The target is a MarR family transcriptional regulator from Methanosarcina acetivorans.

Target sequence: MNDVDLLRVKIMNEETTIKWIEDIDTVDKMISFTYSSVQKNFEEELAQYRMGWVHYAILMSLFDHEGCSQESLARSGEFNKTMITRSILRLEEEDIIYRKIDLDDKRVKRLYLAKKGKKLRYKMEKIRLELNILLLKGFDSEELASVTEIMRKIALNASRL

Starting binder, a 91-residue minibinder: KKKKDDEDEEEAKKLFKELKEMFEKSKKSGKPSSEDLLMMALIVLDVIIIADDGNKELLKELEELIKEIAKHFKDNAGFRLIYRFLRRFIQ

Here is the predicted structure of the unmutated complex.
């Protein structure tokens, strides 16, 4: 789906959008549409915190792995080094995170949550959970488990591209 | 601060009661929806947010309730996913 097609979807009404989705016949097109919708929702929710998608991803990683190196975030492959570096600098400027030089290796910078960042944890997790409630409306618990496993398999295949 | 703590405690108790009611409803149906499971998780997060600064008794009660829910739904694959998510916050 090219940029013009994505713009057309954004300005379509709900009924026309449903018909467009019903006509999608490949997994990659379905993923592209779903990703665009998810990204839009996160951008709207994160705007009140003056954050974007990359800042959110960094914070979510730090909530589980505080003290990880800046290089390890770049190695994940989800975002390029420039996007990671720029986002870290902004999060530092906002006093959300801080960096320390590693005690054993002065070439390594490790990332930590500042007080402001720690206060954001549950609010950020709440945003993700609220999105999942909307995405999974109408699913039963077996469908939830099945779609998660199907998407895991797709994600593993995608990681090898 | 004392007035805020009393309001937080009252709100947390209301949410805790809501969680229990959803659990009882899910037991009767035997087949909770994805929305039901995720809403329970959302209520758990809201209780944790309210208790953040020191209602350790409430957090202990919450943990005990979640363990009871987990024991009941141990064979529900959808619930197992939600429980993995919740364990990040309650031990």
């Amino acid at each position: 789906m090219n940029d013009v097609d994505l713009l057309r979807v954004k300005i379509m009404n709900e009924e026309t959008t449903i018909k467009w989705i019903e006509d999608i016949d490949t997994v990659d097109k379905m993923i592209s549409f779903t990703y665009s919708s998810v990204q839009k929702n996160f951008e709207e929710e994160l705007a009140q915190y003056r954050m974007g998608w990359v800042h959110y991803a960094i914070l979510m990683s730090l909530f589980d792995h505080e003290g990880c190196s800046q290089e390890s975030l770049a190695r994940s492959g989800e975002f390029n080094k420039t996007m990671i570096t720029r986002s870290i600098l902004r999060l530092e400027e906002e006093d959300i995170i801080y960096r320390k030089i590693d005690l054993d290796d002065k070439r390594v910078k490790r990332l930590y949550l500042a007080k402001k960042g720690k206060k954001l944890r549950y609010k950020m997790e709440k945003i993700r959970l609220e999105l999942n409630i909307l995405l999974l409306k109408g699913f039963d618990s077996e469908e939830l488990a099945s779609v998660t496993e199907i998407m895991r398999k797709i994600a593993l295949n995608a990681s090898r591209l | 601060k004392k007035k805020k703590d009393d309001e937080d405690e009252e709100e947390a108790k209301k949410l805790f009661k809501e969680l229990k009611e959803m659990f009882e409803k899910s037991k009767k149906s035997g087949k909770p929806s994805s929305e039901d499971l995720l809403m329970m998780a959302l209520i758990v997060l809201d209780v944790i947010i309210i208790a953040d600064d020191g209602n350790k008794e409430l957090l202990k009660e919450l943990e005990e309730l979640i363990k009871e829910i987990a024991k009941h739904f141990k064979d529900n694959a959808g619930f197992r996913l939600i429980y993995r998510f919740l364990r990040r916050f309650i031990q």

All structures and outcomes here are computed predictions, and none has been tested by experiment.

## Design 1

Binder S34, in helix 2, hydrogen-bonds to the backbone of target F139 and D140 and touches F139 and L144. Binder A77, in helix 4, grazes target A145. S34A+A77K: keep or toss, binding-wise?

Prediction: Keep; binding improves.

A34 gives up the hydroxyl's hydrogen bonds but retains a backbone bond to F139 and contact with F139 and L144, while K77 still only grazes A145. Alanine may suit the helix and these nonpolar neighbors better, though neither replacement is tried alone. This becomes the working design.

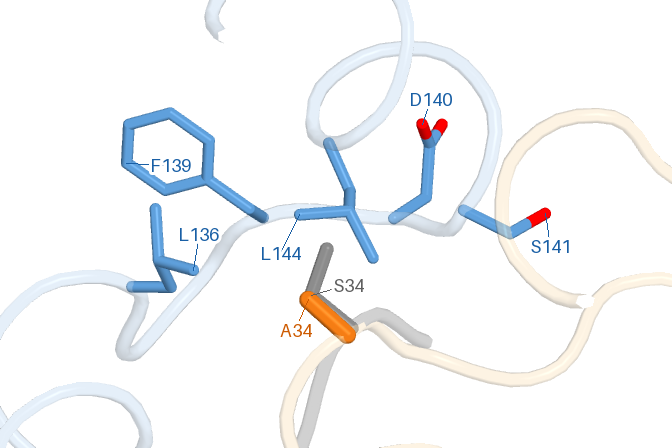
S34A near target F139, D140 and L144, with the old side chain gray, the new one orange and target residues blue. These views use one predicted model apiece and draw its polar contacts as dashes; the text goes by what most predictions agree on, which may be fewer bonds.

## Design 2

In binder helix 2, L37 touches target S141 and L38 lies against target N132, I133 and L136. If the binder carried L37V+L38F, would its binding get stronger?

Prediction: No, it would weaken instead.

V37 hardly reaches S141. F38 adds L129 and L144, but binder I82 loses L144 and L81 loses A145. The ring may crowd helix 4, or valine may be too short. Both leucines stay.

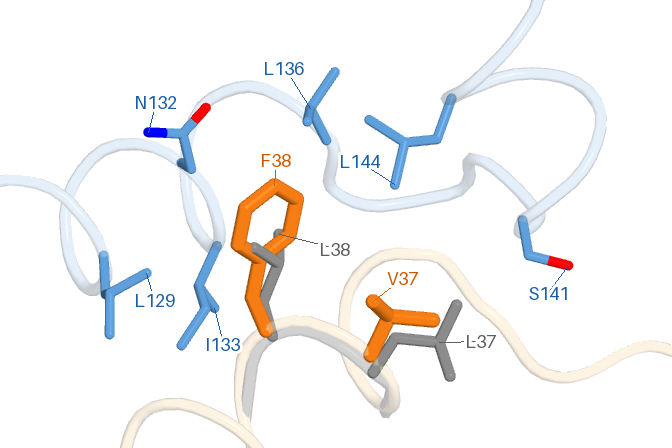
L37V+L38F with target L129, N132, I133, L136, S141 and L144.

## Design 3

Binder L37 rests on target S141, while D53, further along helix 2, has no lasting target contact. Would L37F+D53E bind any differently from the working design?

Prediction: No, essentially no differently.

F37 keeps the S141 contact and E53 stays clear of the target. Position 37 seems to have room for a larger hydrophobic group without profiting from it. The working design stands.

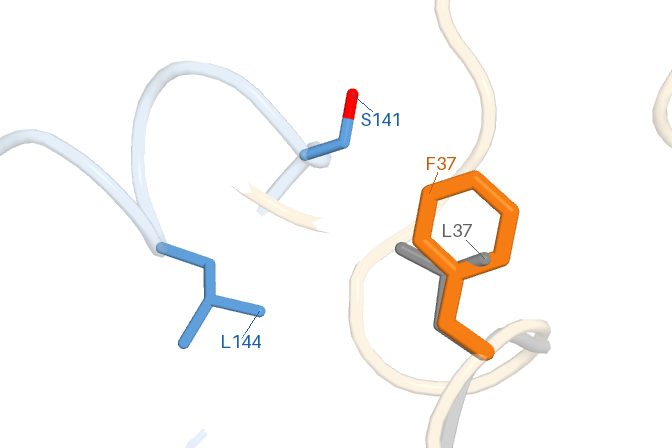
L37F beside target S141 and L144.

## Design 4

Binder A41, in helix 2, touches target L129, and F85, in helix 4, covers target E125 and L129. Is binding worse or better with A41V+F85R?

Prediction: Worse.

V41 still meets L129. R85 forms salt bridges with D64 and E125, but leaves L129 and sits near the positive R121 and R128, while binder R88 loses its bridge to E125. The new charge pairs probably cannot offset repulsion and lost aromatic packing, although valine may also contribute. Neither replacement is kept.

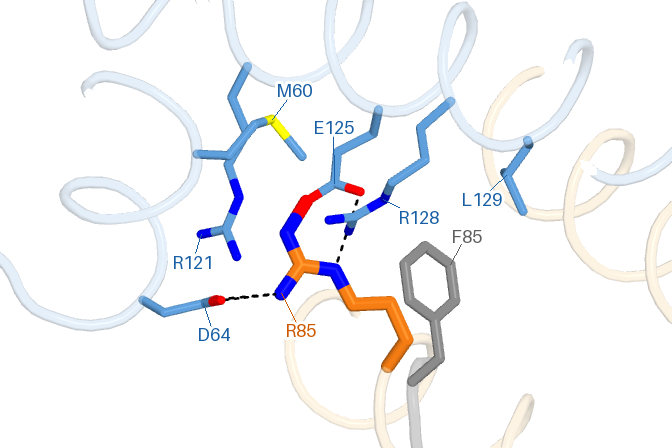
F85R among target D64, R121, E125, R128 and L129.

## Design 5

Binder D46, in helix 2, forms a salt bridge with target K126, and loop residue N76 hydrogen-bonds to target S141. Does D46M+N76D make this a weaker binder?

Prediction: No, binding is about unchanged.

M46 loses touch with the target, while D76 preserves the bond to S141. Binder K31 gains salt bridges with D140 and E142, and R88 loses one with D64. The K126 bridge may be dispensable, or these shifts may cancel. The pair is not adopted.

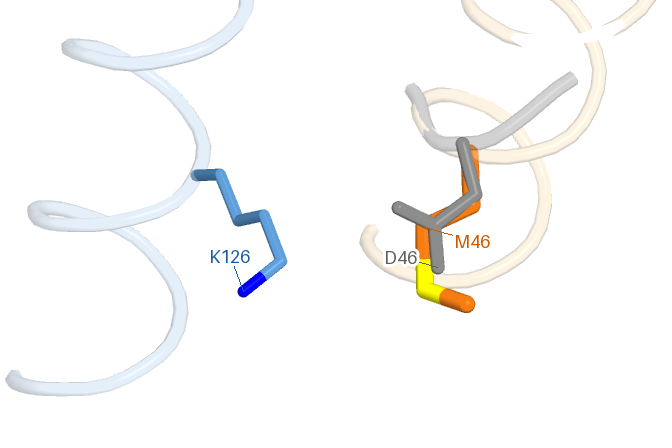
D46M next to target K126.

## Design 6

Binder L38 contacts target N132, I133 and L136. Two turns along helix 2, L45 nestles among target Y122, E125, K126 and L129. L38I+L45W: keep or toss?

Prediction: Toss; binding worsens greatly.

The complex cannot be modelled reliably, so there are no new contacts to read. Tryptophan could be too bulky for the space, and isoleucine's branch near the backbone could fit poorly too.

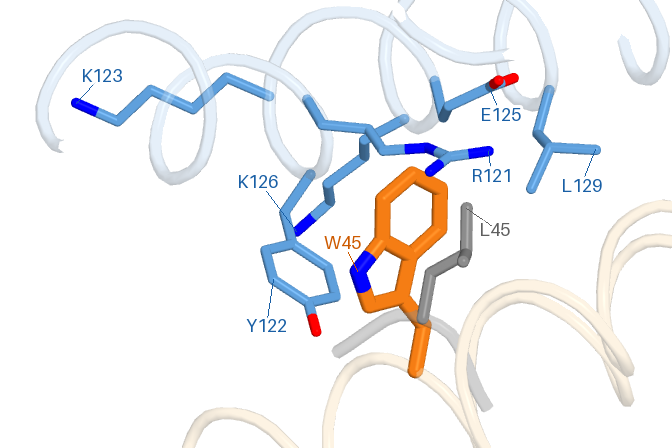
L45W with target Y122, E125, K126 and L129.

## Design 7

K1, at the binder's N-terminus, makes no regular target contact, and binder F85 lies over target E125 and L129. Would binding get stronger with K1S+F85Y?

Prediction: Yes, it would get stronger.

Y85 keeps the ring's contacts and adds a hydrogen bond to E125, and binder M39 now touches I133. Since S1 remains off the interface, tyrosine is the likelier cause: it offers the glutamate a partner without abandoning L129. Both replacements enter the working design.

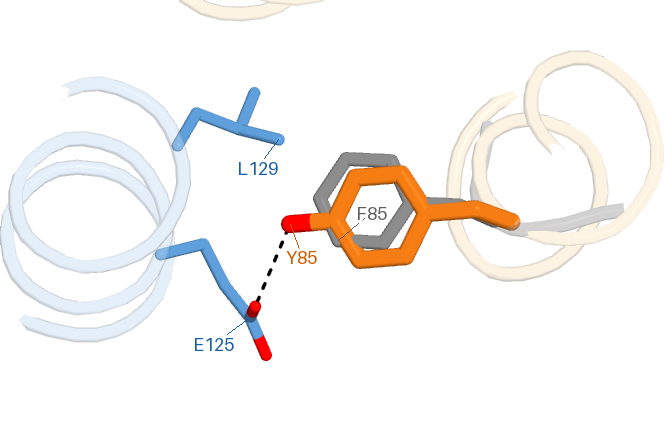
F85Y against target E125 and L129.

## Design 8

Binder L38 sits against target N132, I133 and L136, and L45 against target E125, K126 and L129. Would L38V+L45K leave the binder binding any differently?

Prediction: Yes, far more weakly.

No dependable binding arrangement emerges. Lysine might pair with E125, but it would also put charge beside K126 and the nonpolar L129, while valine shortens the reach of position 38. Either could be damaging, and the leucines remain.

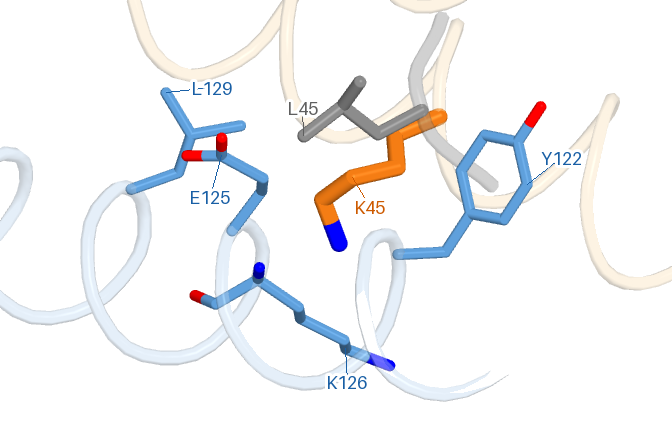
L45K among target Y122, E125, K126 and L129.

## Design 9

Binder L38 touches target N132, I133 and L136, while F89, in helix 4, spans target R121, Y122 and E125. Is binding worse or better with L38M+F89L?

Prediction: Worse.

M38 retains leucine's partners and adds L144, but L89 reaches only E125. Binder L81 also loses A145, and R88 its bridge to E125. Losing the ring's contact with R121 and Y122 is a plausible cause, though methionine may share the cost. Both are dropped.

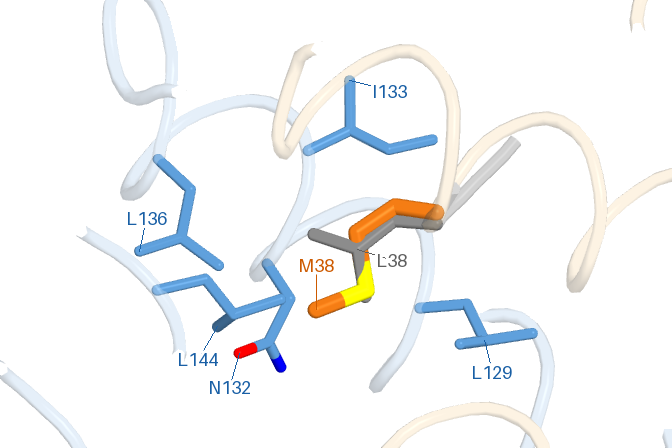
L38M with target L129, N132, I133, L136 and L144.

## Design 10

Again binder L38 starts against target N132, I133 and L136, and L45 against target E125, K126 and L129. Does L38R+L45F weaken binding?

Prediction: Yes, by a large margin.

F45 keeps leucine's partners, but R38 holds only I133, and binder P32 and A34 lose their backbone bonds to S141 and F139. A charge on this largely nonpolar patch, perhaps with extra bulk at 45, seems to unseat the start of helix 2. The working design is unchanged.

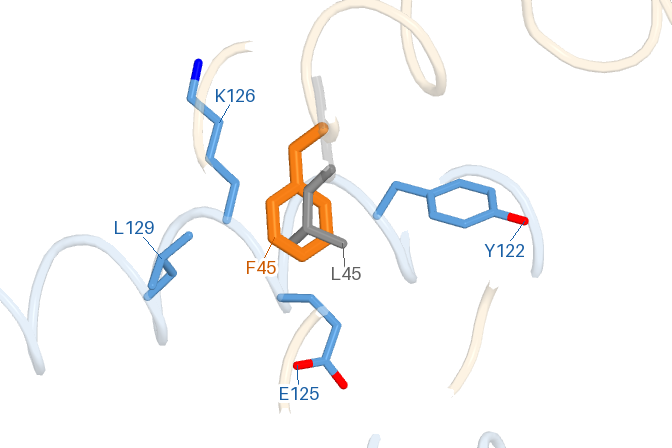
L45F beside target Y122, E125, K126 and L129.

## Design 11

Binder E35, early in helix 2, touches target I133, and L45 contacts target E125, K126 and L129. E35M+L45M: keep or toss?

Prediction: Toss; binding worsens.

The binder shifts on the target. M35 only brushes I133, L136 and K137, M45 meets just Y122, and the backbone bonds to F139 and S141 disappear. Binder R84 gains salt bridges with D64 and E125, apparently too little compensation. Leucine's shape at 45, beyond its hydrophobicity, may help hold the helix in place.

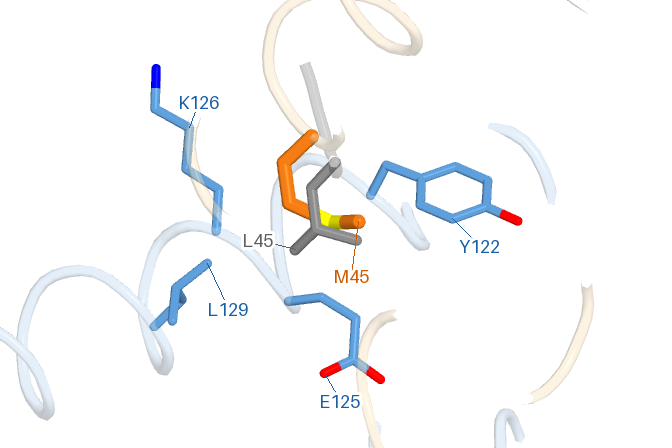
L45M near target Y122, E125, K126 and L129.

## Design 12

Binder L38 still contacts target N132, I133 and L136, and L45 target E125, K126 and L129. If the binder carried L38M+L45D, would binding strengthen?

Prediction: No, it would weaken sharply.

The binder's placement becomes uncertain. Design 9 also carries L38M yet still sits on the target, which points to aspartate as the main problem. It is short and would bring negative charge next to E125 and L129. The pair is discarded.

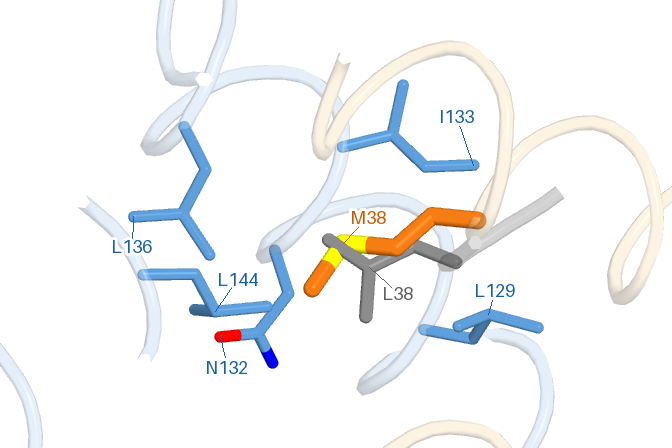
L38M among target L129, N132, I133, L136 and L144.

## Design 13

In binder helix 2, L37 touches target S141 and D52 has no consistent target partner. Would L37S+D52G bind any differently from the working design?

Prediction: Yes, more weakly.

S37 scarcely meets S141, and binder P32 loses its backbone bond to that residue. Together with valine and phenylalanine at 37, this suggests a need for at least leucine's length. G52 contacts nothing on the target but could loosen the helix. Neither is carried forward.

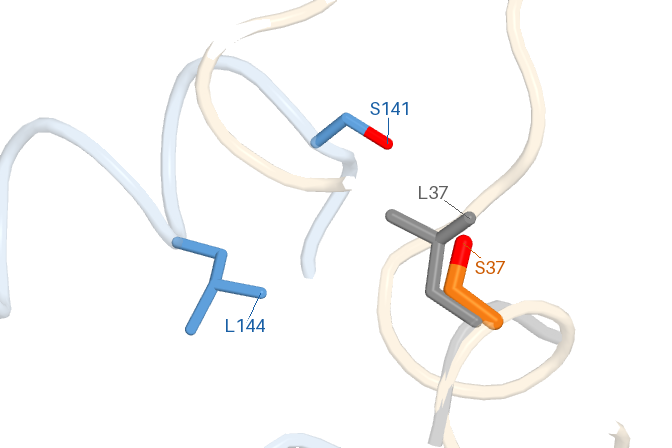
L37S with target S141 and L144.

## Design 14

In binder helix 2, M39 touches target I133 and I49 leans on target Y122. Is binding worse or better with M39R+I49E?

Prediction: Better.

E49 retains Y122 and adds salt bridges with K123 and K126, while R39 still touches I133. Binder D52 gains contact with Y122, and L38 loses L136. Glutamate probably helps because its stem can lie on the ring while its charge reaches the lysines, but its effect is not separated from arginine's. Both join the working design.

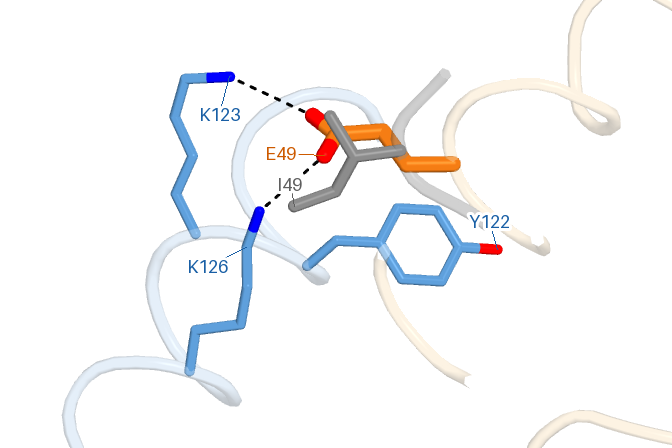
I49E beside target Y122, K123 and K126.

## Design 15

In binder helix 4, G78 skims target S141, L144 and A145, and L81 rests on target A145 and T148. Does G78T+L81T make this a weaker binder?

Prediction: Yes, weaker.

T78 touches L144 and hydrogen-bonds to T148, but T81 loses the target. Binder P32 and L37 also lose interactions with S141, and L45 loses L129. A side chain at 78 may wedge the helices apart, while threonine at 81 seems too short. The working design stands.

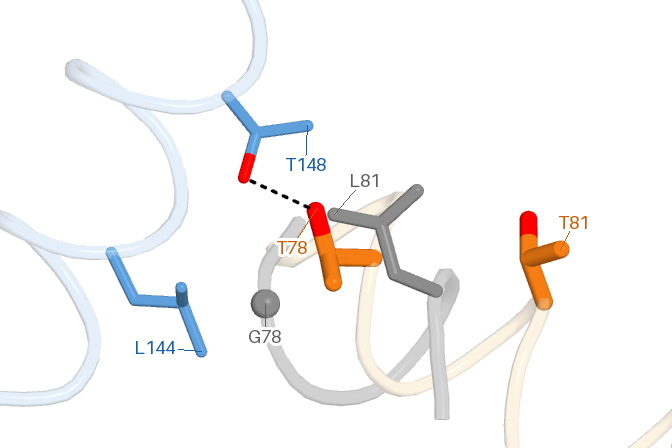
G78T+L81T near target L144 and T148, with the old binder laid onto the new pose.

## Design 16

Binder loop residue N76 hydrogen-bonds to target S141, and G78 lies close to target S141, L144 and A145. N76R+G78I: keep or toss?

Prediction: Toss; binding worsens greatly.

R76 finds no stable partner. I78 contacts L144 and A145, but along helix 2, L37 loses S141, L42 loses E130 and I48 loses Y122. As with threonine, bulk at 78 may displace the binder, here compounded by the missing hydrogen bond.

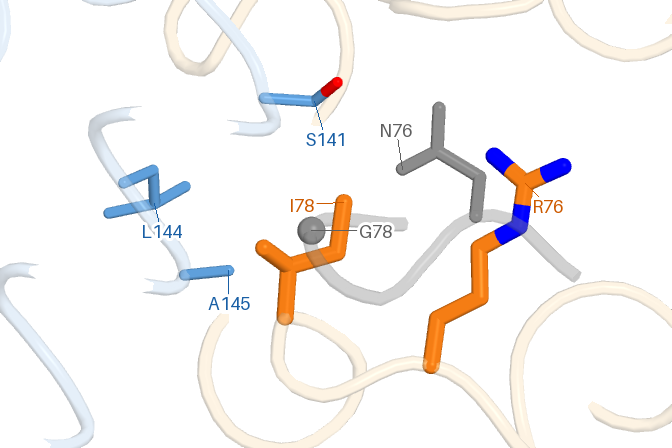
N76R+G78I with target S141, L144 and A145.

## Design 17

In binder helix 4, K77 grazes target A145, and R88 forms salt bridges with target D64 and E125 while lying near target R121 and R128. Would K77R+R88S strengthen binding?

Prediction: No, it would stay about the same.

R77 touches A145 and bridges to E142, while S88 merely brushes R121. Removing the arginine at 88 removes both attraction and repulsion, which may balance, or R77 may cover a loss. The pair is set aside.

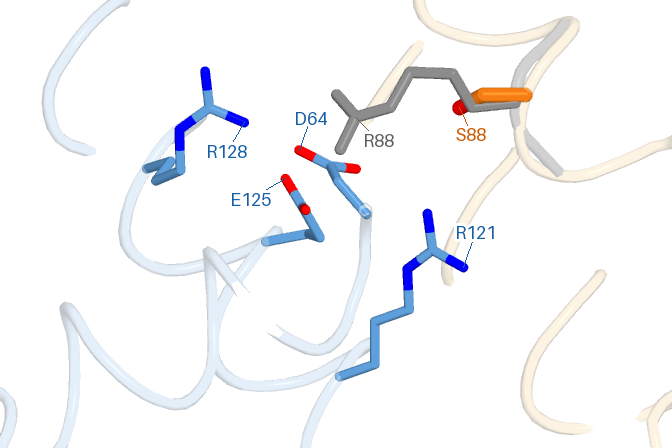
R88S among target D64, R121, E125 and R128.

## Design 18

In binder helix 2, L42 contacts target K126, L129, E130 and I133, and D52 touches target Y122. Would L42V+D52W leave the binder binding any differently?

Prediction: No, essentially no differently.

V42 keeps only L129, while W52 spreads over K115, K118, K119 and Y122, and binder D53 gains a bridge to K115. New contact at the edge may offset the loss in the middle. Neither replacement is kept.

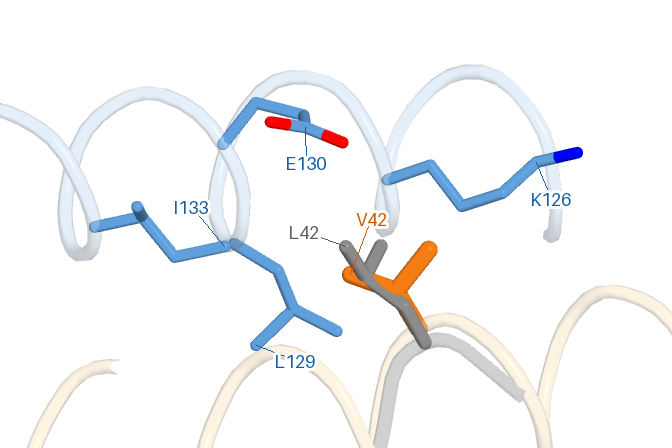
L42V with target K126, L129, E130 and I133.

## What the target wants

The best overall is design 14, carrying K1S+S34A+M39R+I49E+A77K+F85Y. It is predicted to bind far better than the starting binder, with a confidently modelled interface.

Final sequence: SKKKDDEDEEEAKKLFKELKEMFEKSKKSGKPSAEDLLRMALIVLDVIEIADDGNKELLKELEELIKEIAKHFKDNKGFRLIYRYLRRFIQ

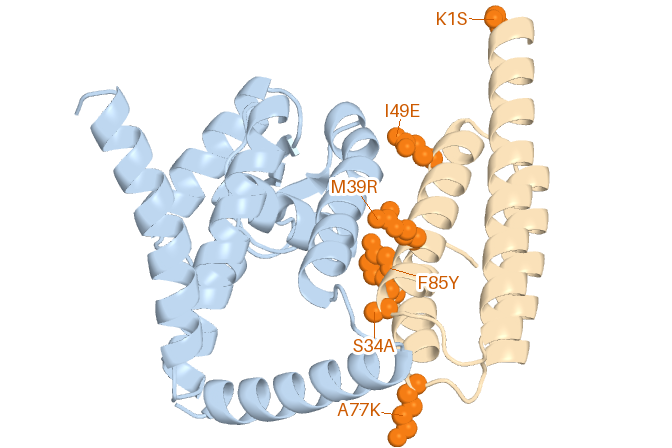
The final complex, with the target pale blue, the binder pale orange and side chains that differ from the start as orange spheres.

The predictions favor a hydrophobic stripe on binder helix 2, with L38, A41, L42 and L45 covering the target helix around L129 and I133. Leucine is the safest choice at 38 and 45: every design replacing either fares worse, although always with another replacement present.

Near the target's F139–S141 loop, they favor intact backbone bonds from binder P32 and A34, a long hydrophobic residue at 37, and a short hydrogen-bonding one such as asparagine or aspartate at 76. In helix 4, they favor glycine at 78, leucine at 81 and aromatic rings at 85 and 89, with tyrosine at 85 serving both target E125 and L129.

Charge appears most useful at the rim, as with binder E49 facing target K123 and K126. The predictions argue against charge at binder 38, 45 or 85, bulk at 78, and new contacts gained at the expense of the hydrophobic stripe or the backbone bonds.